# Mutating a minibinder against a YokU family protein

The target is a YokU family protein from Bacillales, or one domain of it: MGHNELKICEWCEEKTASPFSSDVYWELPDGSRAIQITHVPGLRCSRCDMEYQEELVINEIEDQLMLIDTRAIDKEIEYNNLMAIPRLLKKNYFRF

The starting binder is: SFLREVRRLMEAELKKAEAAPPEKTSTLRLDLGPKYFSPAVAMQNLLMRNGGPPVEVDPEGEIVIKILNKKLDRLRAAHEAAVKEYEERLRQ

Predicted complex (target, then binder):
Amino acid sequence: MGHNELKICEWCEEKTASPFSSDVYWELPDGSRAIQITHVPGLRCSRCDMEYQEELVINEIEDQLMLIDTRAIDKEIEYNNLMAIPRLLKKNYFRF
Amino acid sequence: SFLREVRRLMEAELKKAEAAPPEKTSTLRLDLGPKYFSPAVAMQNLLMRNGGPPVEVDPEGEIVIKILNKKLDRLRAAHEAAVKEYEERLRQ
Repeated sequence: MGHNELKICEWCEEKTASPFSSDVYWELPDGSRAIQITHVPGLRCSRCDMEYQEELVINEIEDQLMLIDTRAIDKEIEYNNLMAIPRLLKKNYFRF
Repeated sequence: SFLREVRRLMEAELKKAEAAPPEKTSTLRLDLGPKYFSPAVAMQNLLMRNGGPPVEVDPEGEIVIKILNKKLDRLRAAHEAAVKEYEERLRQ
């Protein structure tokens, strides 16, 4: 990575947001249970103290959970391990 | 019901935060209780999907939201959209 440049905070619009890792609960798409996703990439703003995930990350988690077999996930899973689970479909048949 | 409680608690917390200076950051706490942990996580996800801030939900069913006060309109809009989407899920 080597990138440590500050980003513009989505909330206060100052260039004071920096990489931040956090743990987020997520309900499985079938509504059966919640899991904790650990070390989710995000940003923290030193000016306004907001901690957040960018929309791309949120969408990637949602898409991944919709397309994998979640039965092997216990109470928690690290983000990179979640994203490494092979998808059941290579094409997006569920959306069509 | 869960939605009646979350609406009541969110409105109370939003009113407090809206009375504070816009340059401050508020912490909104909705104490729903442990029986509502899973639906609270679902609301967290729906808020995030609808442009709201990330929230913390603990197993005791407390939703904690930190947000810059001048962005409270964004939280209010995300909450309204999230509630509508949750209601649609219940009908299915």

All structures and outcomes here are computed from models of the interface, not measured.

## K71→A

The binder's loop residue K71 rests on target W11 and forms a salt bridge with E13. What does alanine do here?

Computed binding falls sharply, and the mutant cannot be placed reliably. Alanine is probably too short to reach either partner.

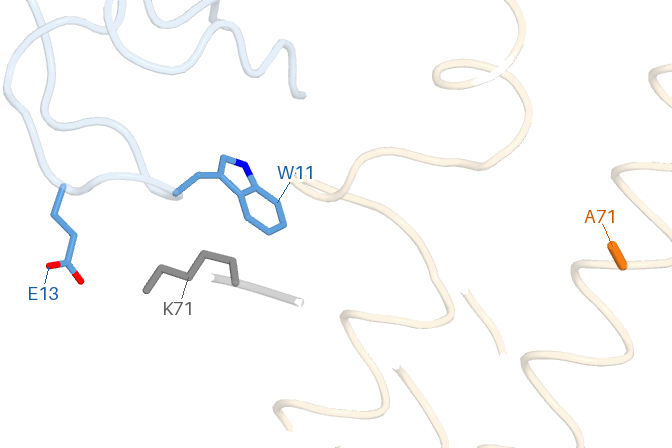
K71→A overlaid on the template near target W11 and E13, with the old side chain gray, the new one orange and target residues blue. The close-ups each come from a single predicted structure, whose polar contacts are dashed; a bond that most other predictions lack is treated as absent in the text.

## R49→N

On the binder's second helix, R49 lies against target E62 in a salt bridge. How does asparagine compare?

It is predicted to destabilize the complex greatly, leaving the binder's position uncertain. Lost charge or reach may contribute.

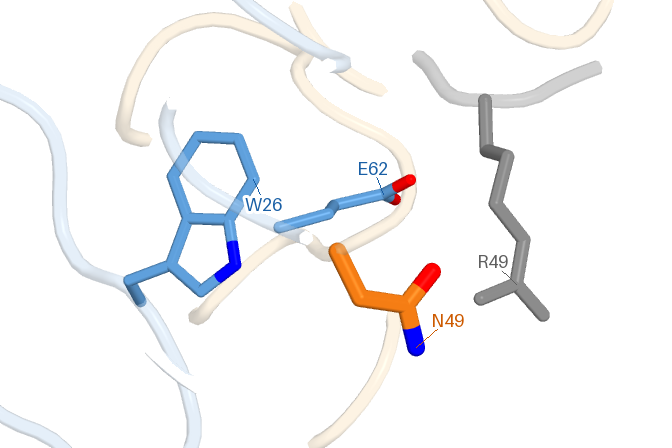
R49→N overlaid on the template, beside target W26 and E62.

## T25→M + N45→V

Binder T25, on the first strand, hydrogen-bonds to the backbone of target C48. Binder N45, on the second helix, bonds to the target backbone at Y25 and E27 and touches W26. What if both become nonpolar?

The mutant badly underperforms in silico, with no dependable arrangement. Neither new side chain can make those bonds, a plausible cause, though the mutations' effects cannot be separated.

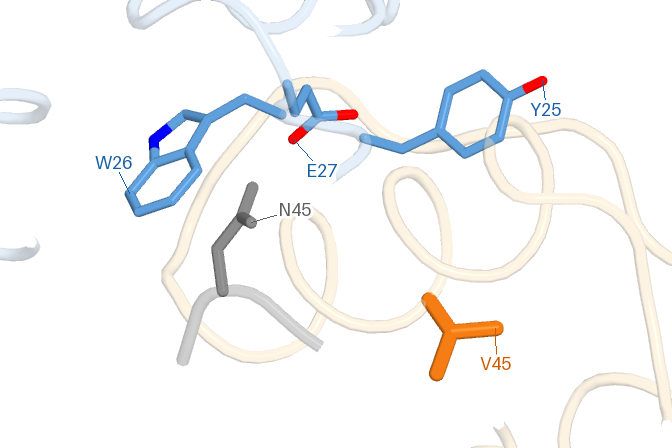
N45→V overlaid on the template, with target Y25, W26 and E27.

## K71→L

What happens when leucine takes over from binder K71, next to target W11 and E13?

This is a far poorer predicted binder, with no clear placement. Hydrophobic bulk apparently cannot replace lysine's long chain and charged tip.

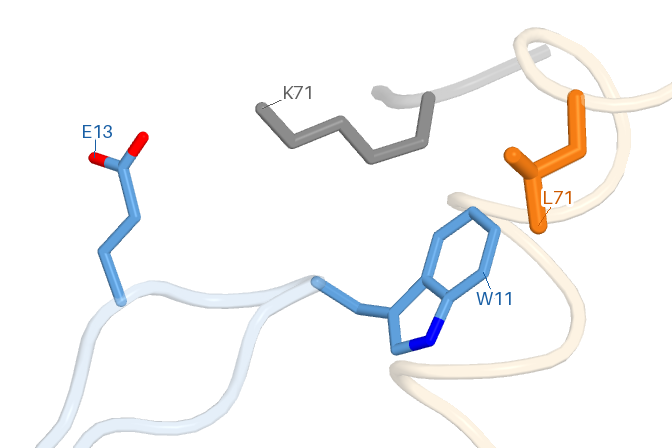
K71→L overlaid on the template, near target W11 and E13.

## F37→D

F37, on the binder's second helix, leans on target Y25. How does aspartate fare there?

Computed binding drops steeply, and the model settles on no trustworthy complex. A small charged group is probably a poor partner for the tyrosine ring.

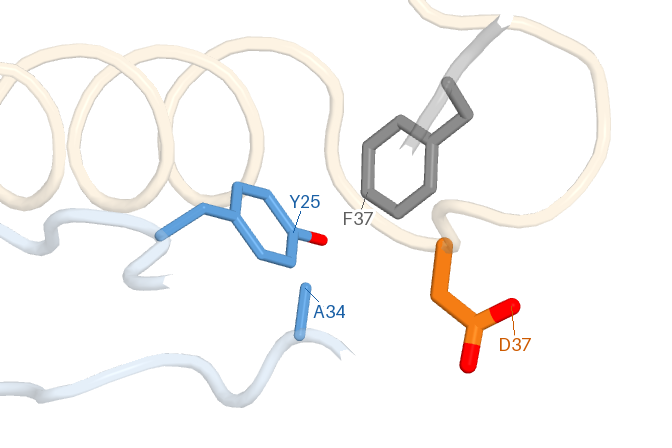
F37→D overlaid on the template, with target Y25 and A34.

## R74→E

From the binder's third helix, R74 makes a salt bridge with target E10 and touches W11. What follows from reversing its charge?

The complex is predicted to be much less stable, and its geometry is unresolved. Glutamate likely repels E10.

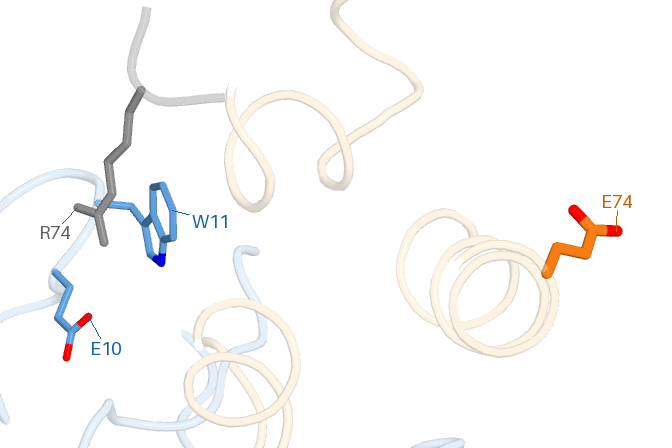
R74→E overlaid on the template, beside target E10 and W11.

## K66→S

K66, on the binder's third strand, lies along target D49 and hydrogen-bonds to its backbone. What does serine change?

The mutant underperforms heavily in silico and has no reliable placement. Serine can donate a hydrogen bond, but probably not across this distance.

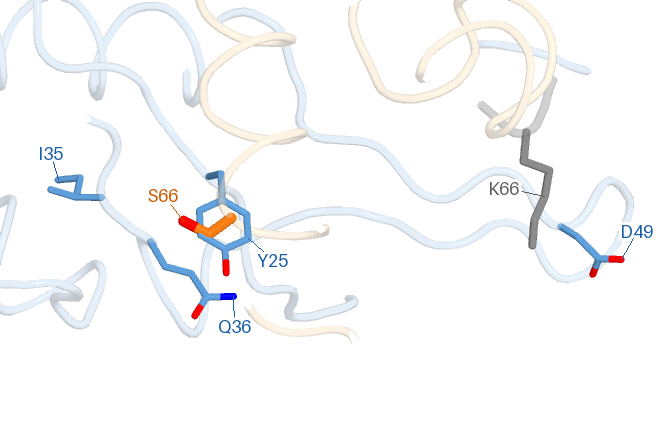
K66→S overlaid on the template, with target Y25, I35, Q36 and D49.

## M48→I

M48, on the binder's second helix, nestles against target W26 and I58. How does branched isoleucine compare?

Computed binding goes up, and this mutant becomes the template. I48 keeps only the I58 contact. Elsewhere, binder I67 meets target W11, while binder Q44 loses its hydrogen bond to target Y25 and binder K71 its salt bridge. These mixed changes do not readily explain the gain.

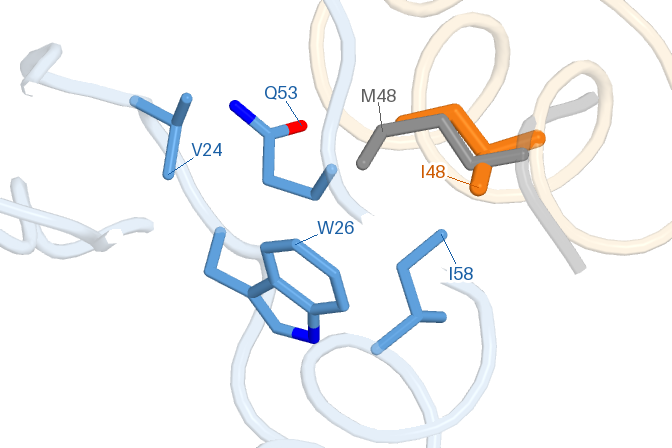
M48→I among target V24, W26, Q53 and I58.

## K70→V + K71→E

In the binder's loop, K70 grazes target C12 and K71 still rests on W11. What comes of replacing both lysines?

The result is a much poorer predicted binder whose contacts cannot be trusted. Glutamate near target E10 and E13 may be repelled, though valine could also contribute.

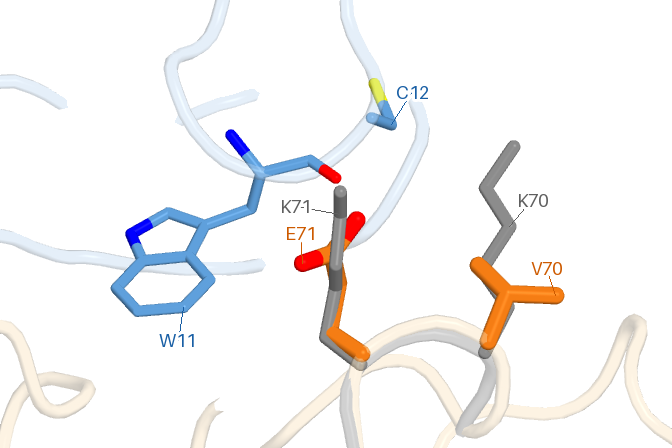
K70→V + K71→E near target W11 and C12.

## R74→A

Binder R74 still pairs with target E10 and touches W11. What if it becomes a small, neutral alanine?

Computed binding plunges, with no convincing fit to the target. Since alanine and glutamate both fare badly, arginine's own contacts seem to matter, beyond simply avoiding repulsion.

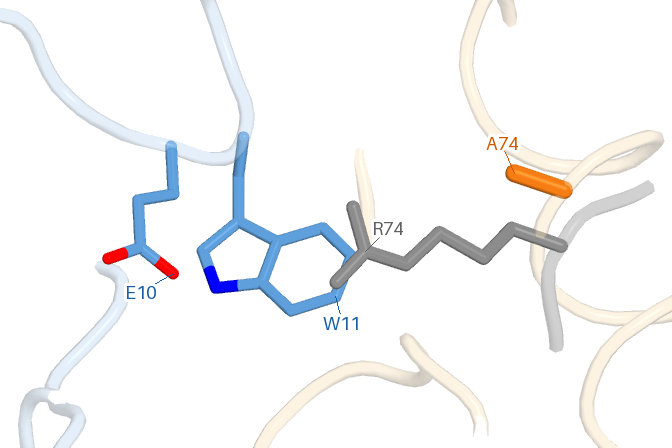
R74→A beside target E10 and W11.

## A42→N

A42, on the binder's second helix, only brushes target E27. What does a larger, polar side chain bring?

It is predicted to destabilize the complex severely. N42 does touch and hydrogen-bond to E27, and binder S38 and K71 regain bonds to target E27 and E13. However, binder K66, L68 and R89 lose interactions with target D49, C48 and E27, respectively. The local gain may come at the expense of the wider fit.

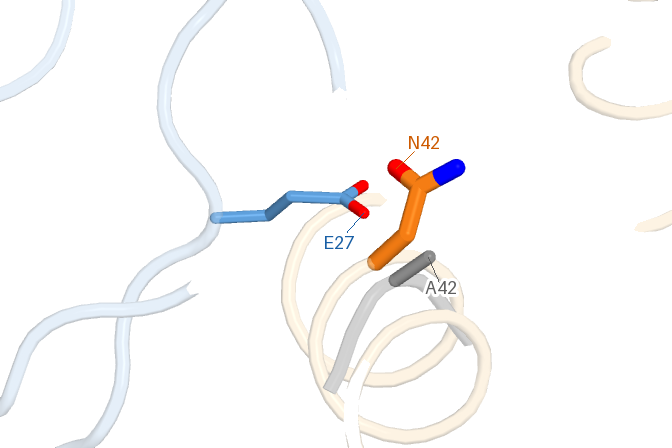
A42→N next to target E27.

## S38→L

One helical turn away, binder S38 makes only glancing contact with target E27. How does leucine do?

It far outperforms the template in silico and is carried forward alongside M48→I. L38 settles against target R33 and A34, while binder R49 loses its contacts with target E62. The added nonpolar packing probably outweighs that loss.

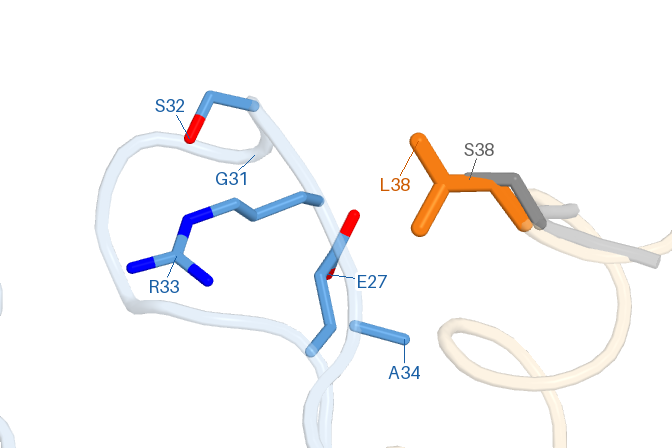
S38→L with target E27, G31, S32, R33 and A34.

## A42→N + R74→E

In this template, binder A42 skims target E27, and binder R74 engages target E10 and W11. What do asparagine and glutamate do together?

Computed binding goes far down, leaving the arrangement in doubt. Each mutation was costly alone in earlier templates, so both may contribute.

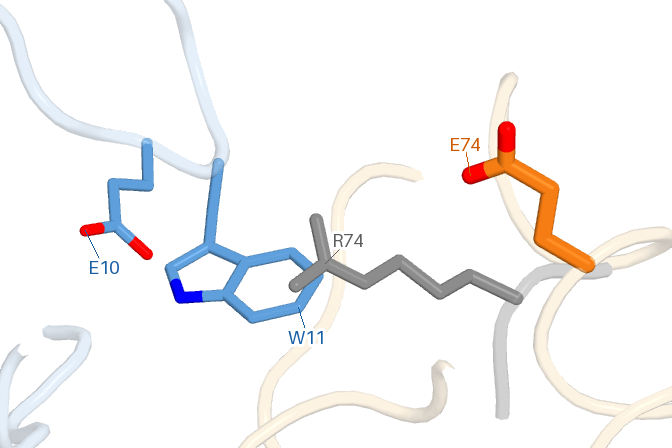
R74→E in the double mutant, beside target E10 and W11.

## T25→I

Binder T25 hydrogen-bonds to the backbone of target C48. What about isoleucine, which is similarly branched but nonpolar?

The mutant is a poorer predicted binder. I25 touches C48 without the hydrogen bond. Binder Q44 regains its bond to target Y25, but binder K66 loses a salt bridge with target E51. Threonine's hydroxyl seems to suit this backbone better than extra carbon does.

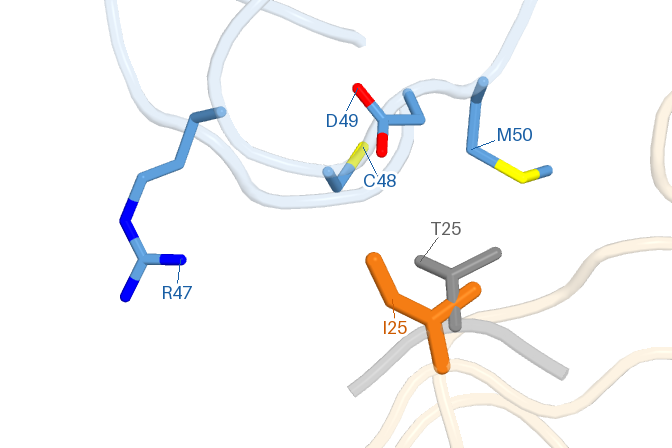
T25→I alongside target R47, C48, D49 and M50.

## F37→E + G51→E

Binder F37 now contacts target Y25 and A34, while the binder's loop residue G51 hardly reaches target W11. What is the effect of two glutamates?

They are predicted to destabilize the complex strongly, and no reliable structure emerges. Losing the aromatic ring is a likely factor, as with F37→D, but the share of G51→E is unknown.

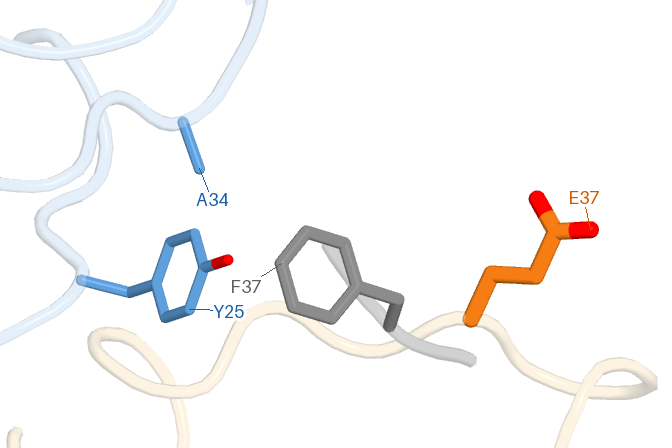
F37→E overlaid on the template, with target Y25 and A34.

## I48→M + P53→I

Binder I48 touches target I58, and the binder's loop residue P53 sits on target W11. What happens when methionine returns and isoleucine replaces the proline?

The pair is predicted to stabilize the complex and is kept. M48 contacts target W26 and I58, while I53 scarcely meets W11. Binder P54 gains contacts with target W11 and M50, and binder Q44 bonds to target Y25's backbone again. The loop may sit better without P53, but neither mutation can be credited alone.

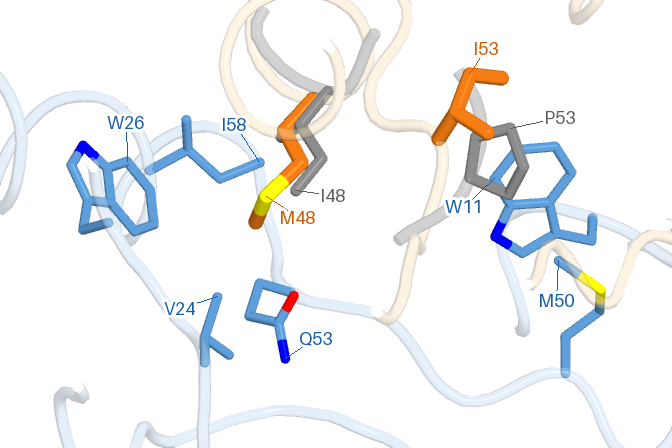
I48→M + P53→I with target W11, V24, W26, M50, Q53 and I58.

## The design carrying S38→L + P53→I

With position 48 back to methionine, this last mutant is the best overall and a far better predicted binder than the start.

Its sequence is: SFLREVRRLMEAELKKAEAAPPEKTSTLRLDLGPKYFLPAVAMQNLLMRNGGIPVEVDPEGEIVIKILNKKLDRLRAAHEAAVKEYEERLRQ

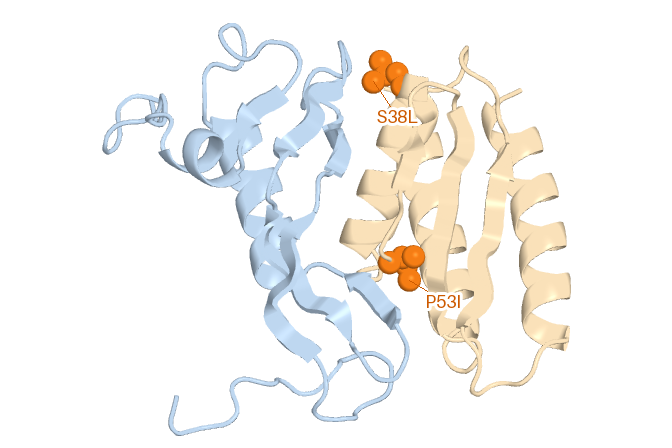
The final complex, with the target pale blue, the binder pale orange and side chains that differ from the start as orange spheres.

On the binder's second helix, the predictions favor nonpolar side chains: aromatic F37 against target Y25, leucine at 38 against target R33 and A34, and V41 across target Y25 to E27. Position 48 accommodates methionine or isoleucine against target I58. Polar binder residues T25, Q44, N45 and K66 add hydrogen bonds to the target's backbone.

Around target W11, the models favor packing from binder P54, I67 and L68, together with long, positive side chains at 71 and 74. Binder K66, R74 and R89 pair with target E51, E10 and E27, and arginine is preferred to asparagine at binder position 49, although its salt bridge appears dispensable.

The predictions disfavor acidic residues at binder positions 37 and 74, and probably 71, as well as shortening the basic side chains at 49, 66, 71 or 74. They also argue against removing T25's hydroxyl or placing asparagine at 42, where a new hydrogen bond comes with losses elsewhere.